Researcher: The target is 4'-phosphopantetheinyl transferase from Clostridia, with this sequence: MIYLATYEPGGSLYNREREHILGRSLLNFGLMKEYGRTWEVEQETGSKPCLKGAEDVEFNISHTRGLVVCAVADRALGVDTERIRPFKEGLMRRVCSESERGFVLEGRSEAARQERFFRLWTLKESFVKAIGRGLAFPLGDITFSLEEGAVKGSIPGWRFYQSRVYQSYIISVCAADEKGEAV

The starting minibinder is: MLQYEIIERDGHPVLRFRKNDSRPWFSLSEKGNMVILPVPDYSDEDLEEIQKYLARNAKKFFKLLQ

The two are predicted to dock like this:
């Protein structure tokens, strides 16, 4: 299940601490809805946060300007969200495989190219978060096949959900096909 | 005390709530596998209070949305 909170980007009261509070509130709301209880969140420096003493309960939180997203599942899980915006070619070359770069550049407008890039970017980031790897993962070595509104080709053993919300945001969720599956 | 009510929007139930008559409404809705919560411009203290209230009452509120 995916829980999201929107807020006015550039509101005078909004900052990174508030995004963190919203993320934890979405988590606790989701845990109470799905399990009837909460757990203490535990995080060691440089590690993905987890639920202390929970089994088969996974969560992941992502935020971007104006949106906070929390996903909760019974399997390994990652979520990423980004606002669709201009991007640098150097970033695309590092993130995208050859075929994916072609797919992005074949977009008929700047808006279409931006959307295609952030669809790929958020899928890759959601996967990296799901497997618990850091920034050193070679993103260009993974290839997704995309259609309009759908993820057609992906990574064996993993499921991907992708949605565009409020015209400006991409949300990607990566989940293992089976419970307790580890990479 | 928080005020809450169920309204209908586009054929779907929506829970909305606010701190009092002078404050904007929060909305809580479920759409497919997503739960959506637009957050109005509240103070930090009010936001934390509302979020704790939501978490404590989550089961109740989702039953009202069914």
């Amino acid at each position: 299940m995916i829980y999201l909170a929107t807020y006015e980007p550039g509101g005078s009261l909004y900052n990174r601490e508030r995004e963190h509070i919203l993320g934890r509130s979405l988590l606790n709301f989701g845990l109470m809805k799905e399990y009837g209880r909460t757990w203490e969140v535990e995080q060691e420096t440089g590690s993905k946060p987890c639920l202390k003493g929970a089994e088969d309960v996974e969560f992941n939180i992502s935020h971007t300007r104006g949106l906070v997203v929390c996903a909760v599942a019974d399997r390994a899980l990652g979520v990423d969200t980004e606002r669709i915006r201009p991007f640098k070619e150097g970033l695309m070359r590092r993130v995208c495989s050859e075929s994916e770069r072609g797919f992005v550049l074949e977009g008929r407008s700047e808006a279409a190219r931006q959307e295609r890039f952030f669809r790929l970017w958020t899928l890759k980031e959601s996967f990296v978060k799901a497997i618990g790897r850091g920034l050193a993962f070679p993103l260009g070595d993974i290839t997704f096949s995309l259609e309009e509104g759908a993820v057609k080709g992906s990574i064996p053993g993993w499921r991907f959900y992708q949605s565009r919300v409020y015209q400006s945001y991409i949300i990607s969720v990566c989940a293992a096909d089976e419970k307790g599956e580890a990479v | 005390m928080l005020q809450y009510e169920i309204i209908e929007r586009d054929g779907h139930p929506v829970l909305r709530f606010r701190k009092n008559d002078s404050r904007p409404w929060f909305s809580l809705s479920e759409k497919g596998n997503m739960v959506i919560l637009p957050v109005p411009d509240y103070s930090d203290e009010d936001l934390e209070e509302i979020q704790k209230y939501l978490a404590r009452n989550a089961k109740k509120f989702f039953k009202l949305l069914q």

All structures and outcomes here are a structural model's predictions, plausible but untested by measurement.

The first step is L54W, in the binder's first helix, where leucine rests against target F29. What happens?

Modeller: Predicted affinity is lower, and the model cannot place the variant reliably. Tryptophan is much bulkier than leucine and may not fit beside F29. The starting design remains the baseline.

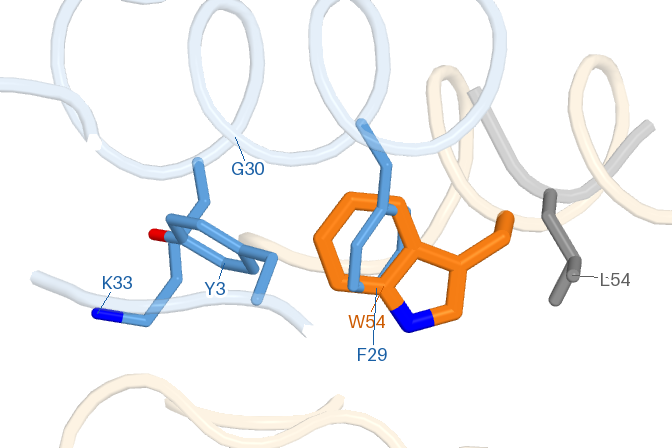
L54W overlaid on the earlier pose near target Y3, F29 and K33, with the old side chain gray, the new one orange and target residues blue. In every panel, a dashed line is a polar contact in that particular model; some don't hold up in repeat predictions, and the text doesn't count them.

Researcher: What about D44L, in the same helix? The aspartate lies against target R18 and forms a salt bridge with it.

Modeller: Computed binding goes up, and D44L enters the baseline. Leucine touches target E17, R18 and I21, probably burying nonpolar surface, including the carbon stems of the charged residues. Binder D41 takes over the salt bridge to R18, while binder L47 gains contact with R18 and binder L37 with target A5. Binder Q51 loses its hydrogen bond to target S25.

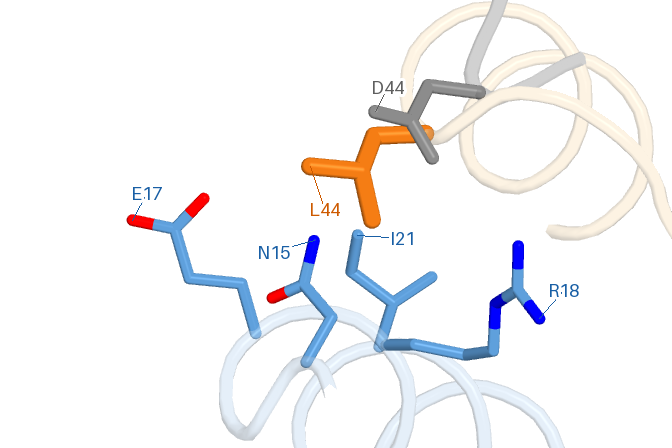
D44L with target E17, R18 and I21.

Researcher: M34V falls in the binder's fourth strand, which pairs with a target strand. The methionine contacts target I2.

Modeller: Predicted affinity is much lower, with no dependable bound arrangement. Valine suits a strand, but it may be too short to cover the hydrophobic surface methionine reaches. M34 stays.

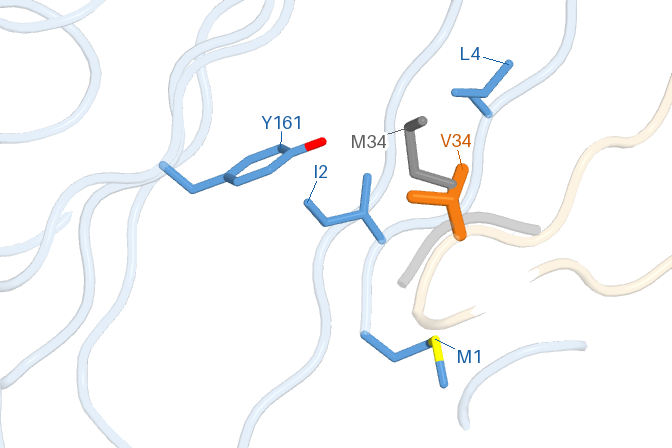
M34V with target I2, L4 and Y161.

Researcher: Near the end of the binder's helix, F62 leans on target F29 and K33. How does F62Q fare?

Modeller: Computed binding is about the same, so the baseline keeps phenylalanine. Glutamine still touches K33, but both it and binder L54 lose contact with F29. The aromatic ring appears dispensable, though the contacts do not explain why those losses cost so little.

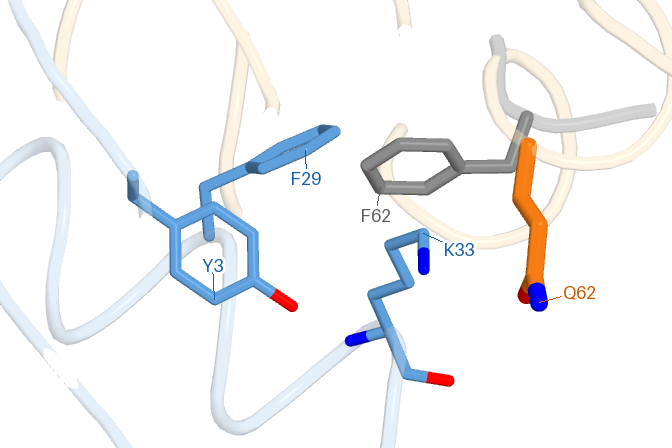
F62Q with target F29 and K33.

Researcher: Back on the pairing strand, take V35A. Valine touches target Y3, and its backbone hydrogen-bonds to target I2 and L4.

Modeller: Computed binding goes down sharply and the docking becomes uncertain, so V35 is retained. Alanine could make the same backbone bonds, but it favors strands less and offers Y3 little surface. The pairing probably needs side-chain support.

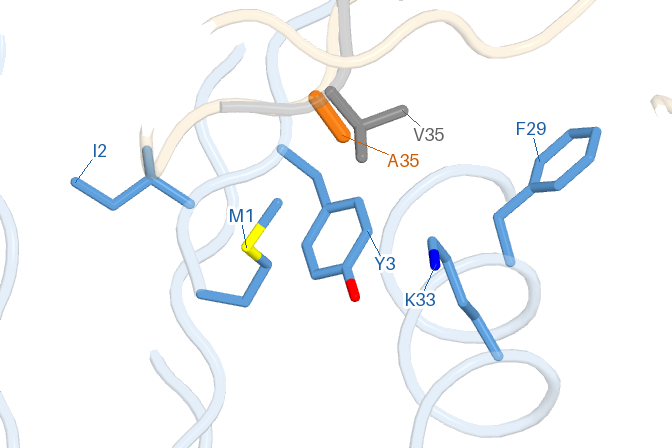
V35A with target I2, Y3 and F29.

Researcher: Binder A58 sits on the helix against target F29 and M32. What does A58M do?

Modeller: It makes predicted affinity far lower, and no trustworthy complex emerges. The helices seem to approach closely here, leaving too little room for a long side chain.

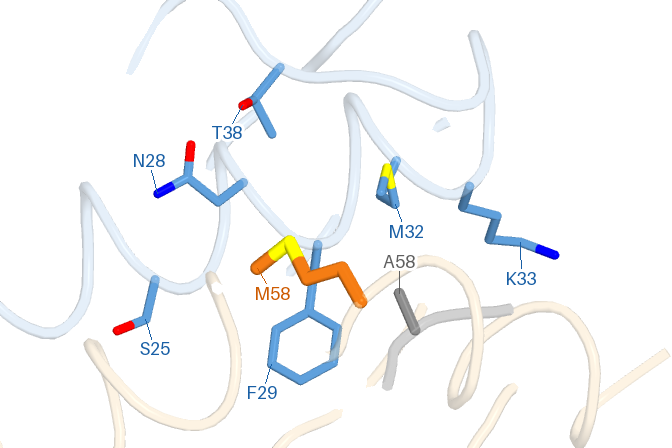
A58M with target F29, M32 and K33.

Researcher: And A58S, replacing the same alanine beside target F29 and M32?

Modeller: Computed binding goes down, though less than with methionine, and the placement is again doubtful. Serine is small, but brings a hydroxyl to a greasy patch and is poorer at forming helices. Both results suggest a small, nonpolar site, and A58 stays.

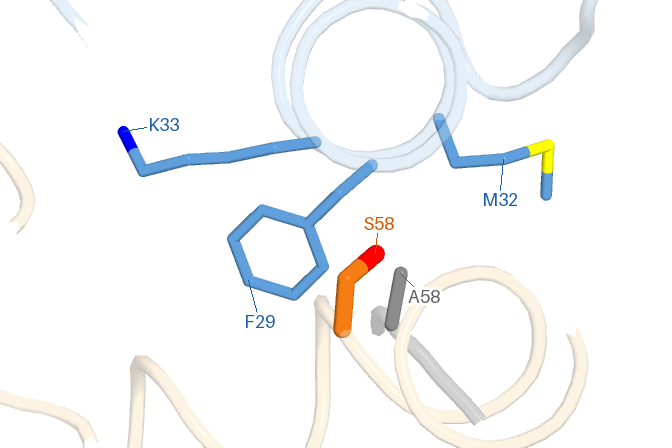
A58S with target F29, M32 and K33.

Researcher: The next replacement is L37I, on the pairing strand. Leucine touches target A5 and L26, with backbone hydrogen bonds to target L4 and T6.

Modeller: Predicted affinity is essentially unchanged, and the baseline keeps leucine. The backbone bonds survive, while the side-chain contacts with A5 and L26 disappear, as does binder L47's contact with target R18. Isoleucine's similar hydrophobicity and preference for strands may compensate.

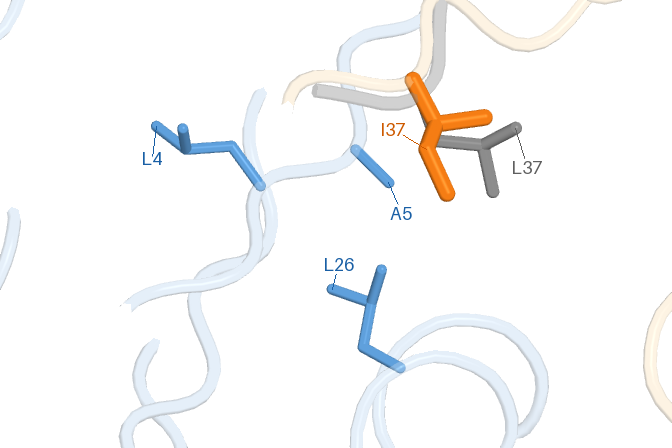
L37I with target L4, A5 and L26.

Researcher: What if the binder's F62, against target F29 and K33, becomes leucine in F62L?

Modeller: Predicted affinity is lower, and the binder's position is unresolved. Since glutamine is tolerated, hydrophobicity alone cannot be what matters. Leucine's branching may fit awkwardly here. The baseline is unchanged.

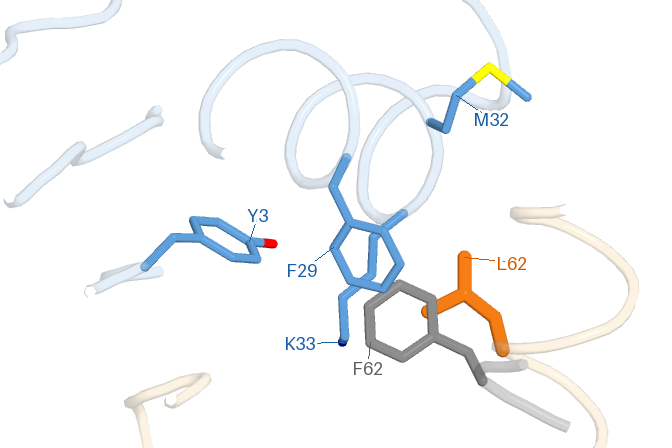
F62L with target F29 and K33.

Researcher: L47K changes a binder helix residue that lies against target R18.

Modeller: Computed binding drops steeply, without a credible docked structure, so L47 remains. Lysine would put a positive charge next to the arginine and remove a compact hydrophobic group, and either could be costly.

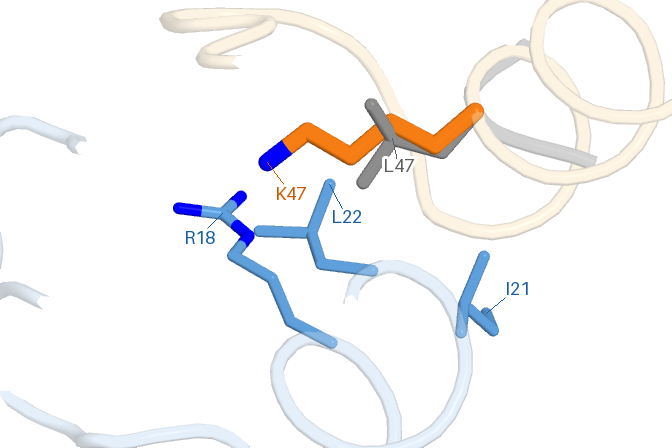
L47K overlaid on the earlier pose near target R18, I21 and L22.

Researcher: Its neighbor on the binder, E48, touches target I21. How about E48D?

Modeller: Predicted affinity is much lower, and the model is unsure where the binder sits. Aspartate keeps the charge but is a carbon shorter, so it probably offers I21 less nonpolar surface. It also favors helices less. The replacement is dropped.

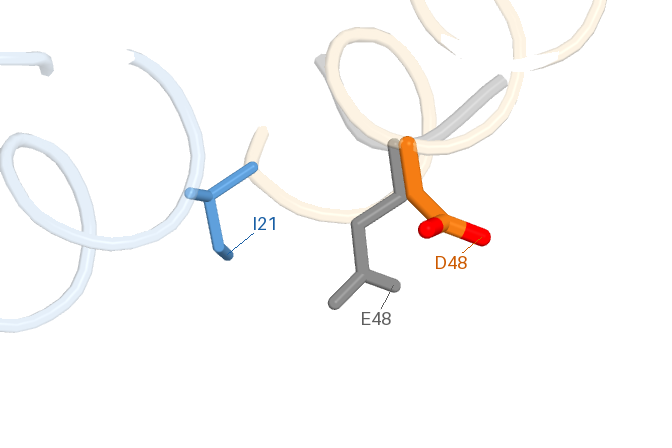
E48D with target I21.

Researcher: Consider L37H. The binder's leucine meets target A5 and L26, while its backbone pairs with target L4 and T6.

Modeller: Computed binding goes down a long way, leaving no convincing pose. A flat, polar ring is probably a poor match for a nonpolar site that accepts leucine or isoleucine. L37 stays.

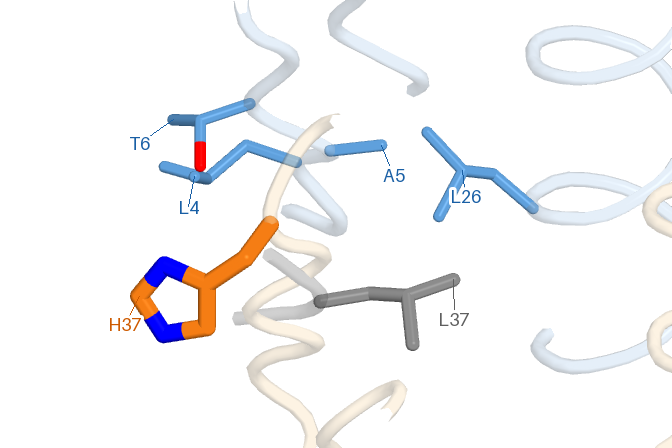
L37H overlaid on the earlier pose near target A5 and L26.

Researcher: In the loop after that strand, binder V39 touches target L22 and makes a backbone hydrogen bond to target T6. What comes of V39E?

Modeller: A far lower predicted affinity, and an interface too uncertain to describe. Glutamate would press a charge against L22, probably giving up water without gaining a partner. The baseline keeps valine.

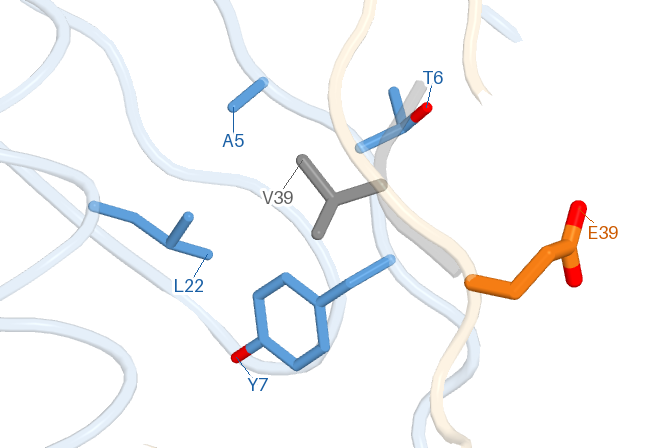
V39E overlaid on the earlier pose near target T6 and L22.

Researcher: E48R reverses the charge of the binder glutamate that rests on target I21.

Modeller: Predicted affinity is higher, so the baseline becomes D44L/E48R. Arginine keeps the I21 contact and adds a salt bridge to target E17, although binder D41 loses its bridge to target R18. Together with the aspartate result, this suggests that a long stem serves I21 while a positive tip suits E17.

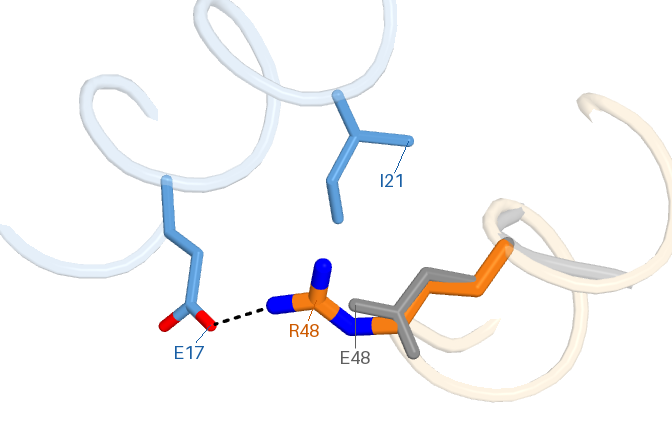
E48R with target E17 and I21.

Researcher: On that baseline, what does L47F do to the binder leucine beside target R18?

Modeller: Computed binding falls heavily, and the model settles on no reliable arrangement. Aromatic rings can stack with arginine, but this one may be too bulky for the space. With lysine also disfavored, the site seems to want a medium-sized aliphatic residue, and L47 is kept.

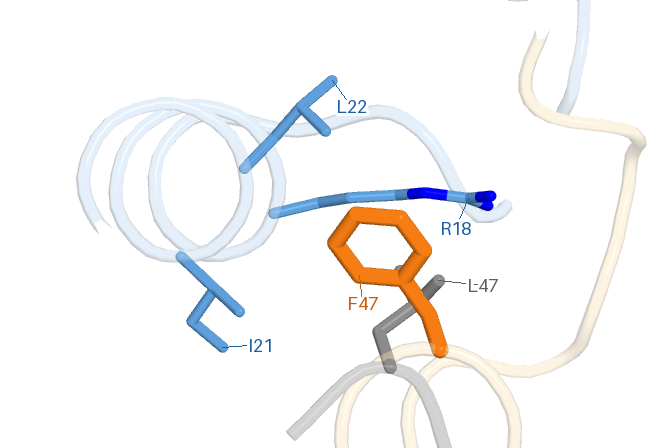
L47F with target R18, I21 and L22.

Researcher: Now V39Y, where the binder's valine contacts target L22 and its backbone bonds to target T6.

Modeller: Predicted affinity is far lower, with the binding geometry in doubt. Tyrosine and glutamate are both longer and more polar than valine, so this corner probably needs something compact and nonpolar. V39 remains.

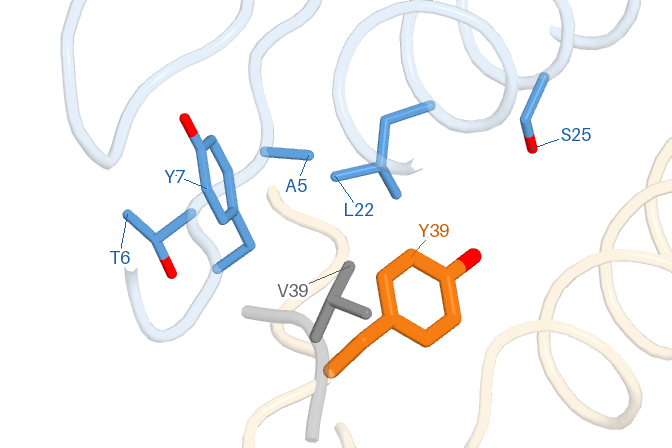
V39Y with target T6, Y7 and L22.

Researcher: And L37Q? In this baseline the binder's leucine touches target A5 and keeps its backbone bonds to target L4 and T6.

Modeller: Computed binding goes down drastically, and no pose can be trusted. Glutamine is near leucine in size, which points to polarity as the likely problem, as with histidine. The baseline holds.

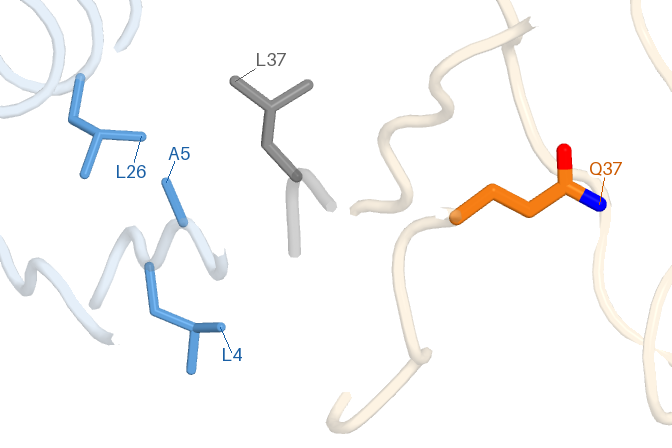
L37Q overlaid on the earlier pose near target A5 and L26.

Researcher: What about F62M? In the current baseline, the binder's phenylalanine touches only target K33.

Modeller: Predicted affinity is much higher, and F62M joins the baseline. Methionine reaches both target F29 and K33, and binder A58 and K59 gain contact with K33. A flexible, unbranched side chain may let the helix settle closer. That would fit the other replacements here: glutamine is similarly slender but polar, while leucine is nonpolar but branched.

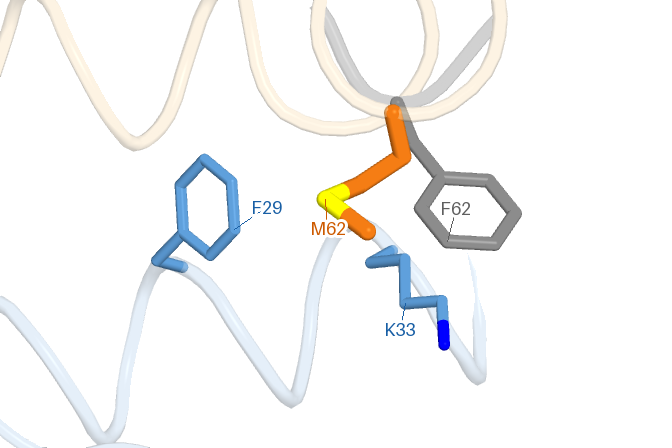
F62M with target F29 and K33.

Researcher: Which design comes out best overall?

Modeller: D44L/E48R/F62M, with a confidently modelled interface and far higher predicted affinity than the start. Its sequence is: MLQYEIIERDGHPVLRFRKNDSRPWFSLSEKGNMVILPVPDYSLEDLREIQKYLARNAKKFMKLLQ

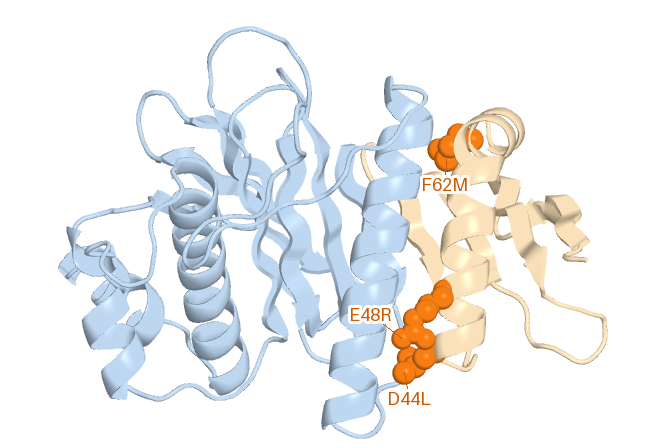
The final complex, with the target pale blue, the binder pale orange and the side chains that differ from the start as orange spheres.

Researcher: So what does this target want from a binder?

Modeller: The predictions favor a strand that pairs with the backbone of target I2, L4 and T6, supported by hydrophobic side chains. On the binder, that means a long one at 34, valine at 35, leucine or isoleucine at 37 and a compact one at 39 in the following loop.

Alongside it, they favor a helix running along the target from E17 to K33. At one end, binder leucines 44 and 47 meet target R18, and binder arginine 48 lies over target I21 to pair with E17. At the other, target F29 is covered by binder leucine 54, alanine 58 and a flexible methionine at 62.

The changes to avoid in the binder are shorter side chains at 34, 35 or 48, polar groups at 37, 39, 47 or 58, extra bulk at 39, 47, 54 or 58, and leucine at 62. Those variants lack reliable structures, so the explanations for their lower computed binding remain inferences.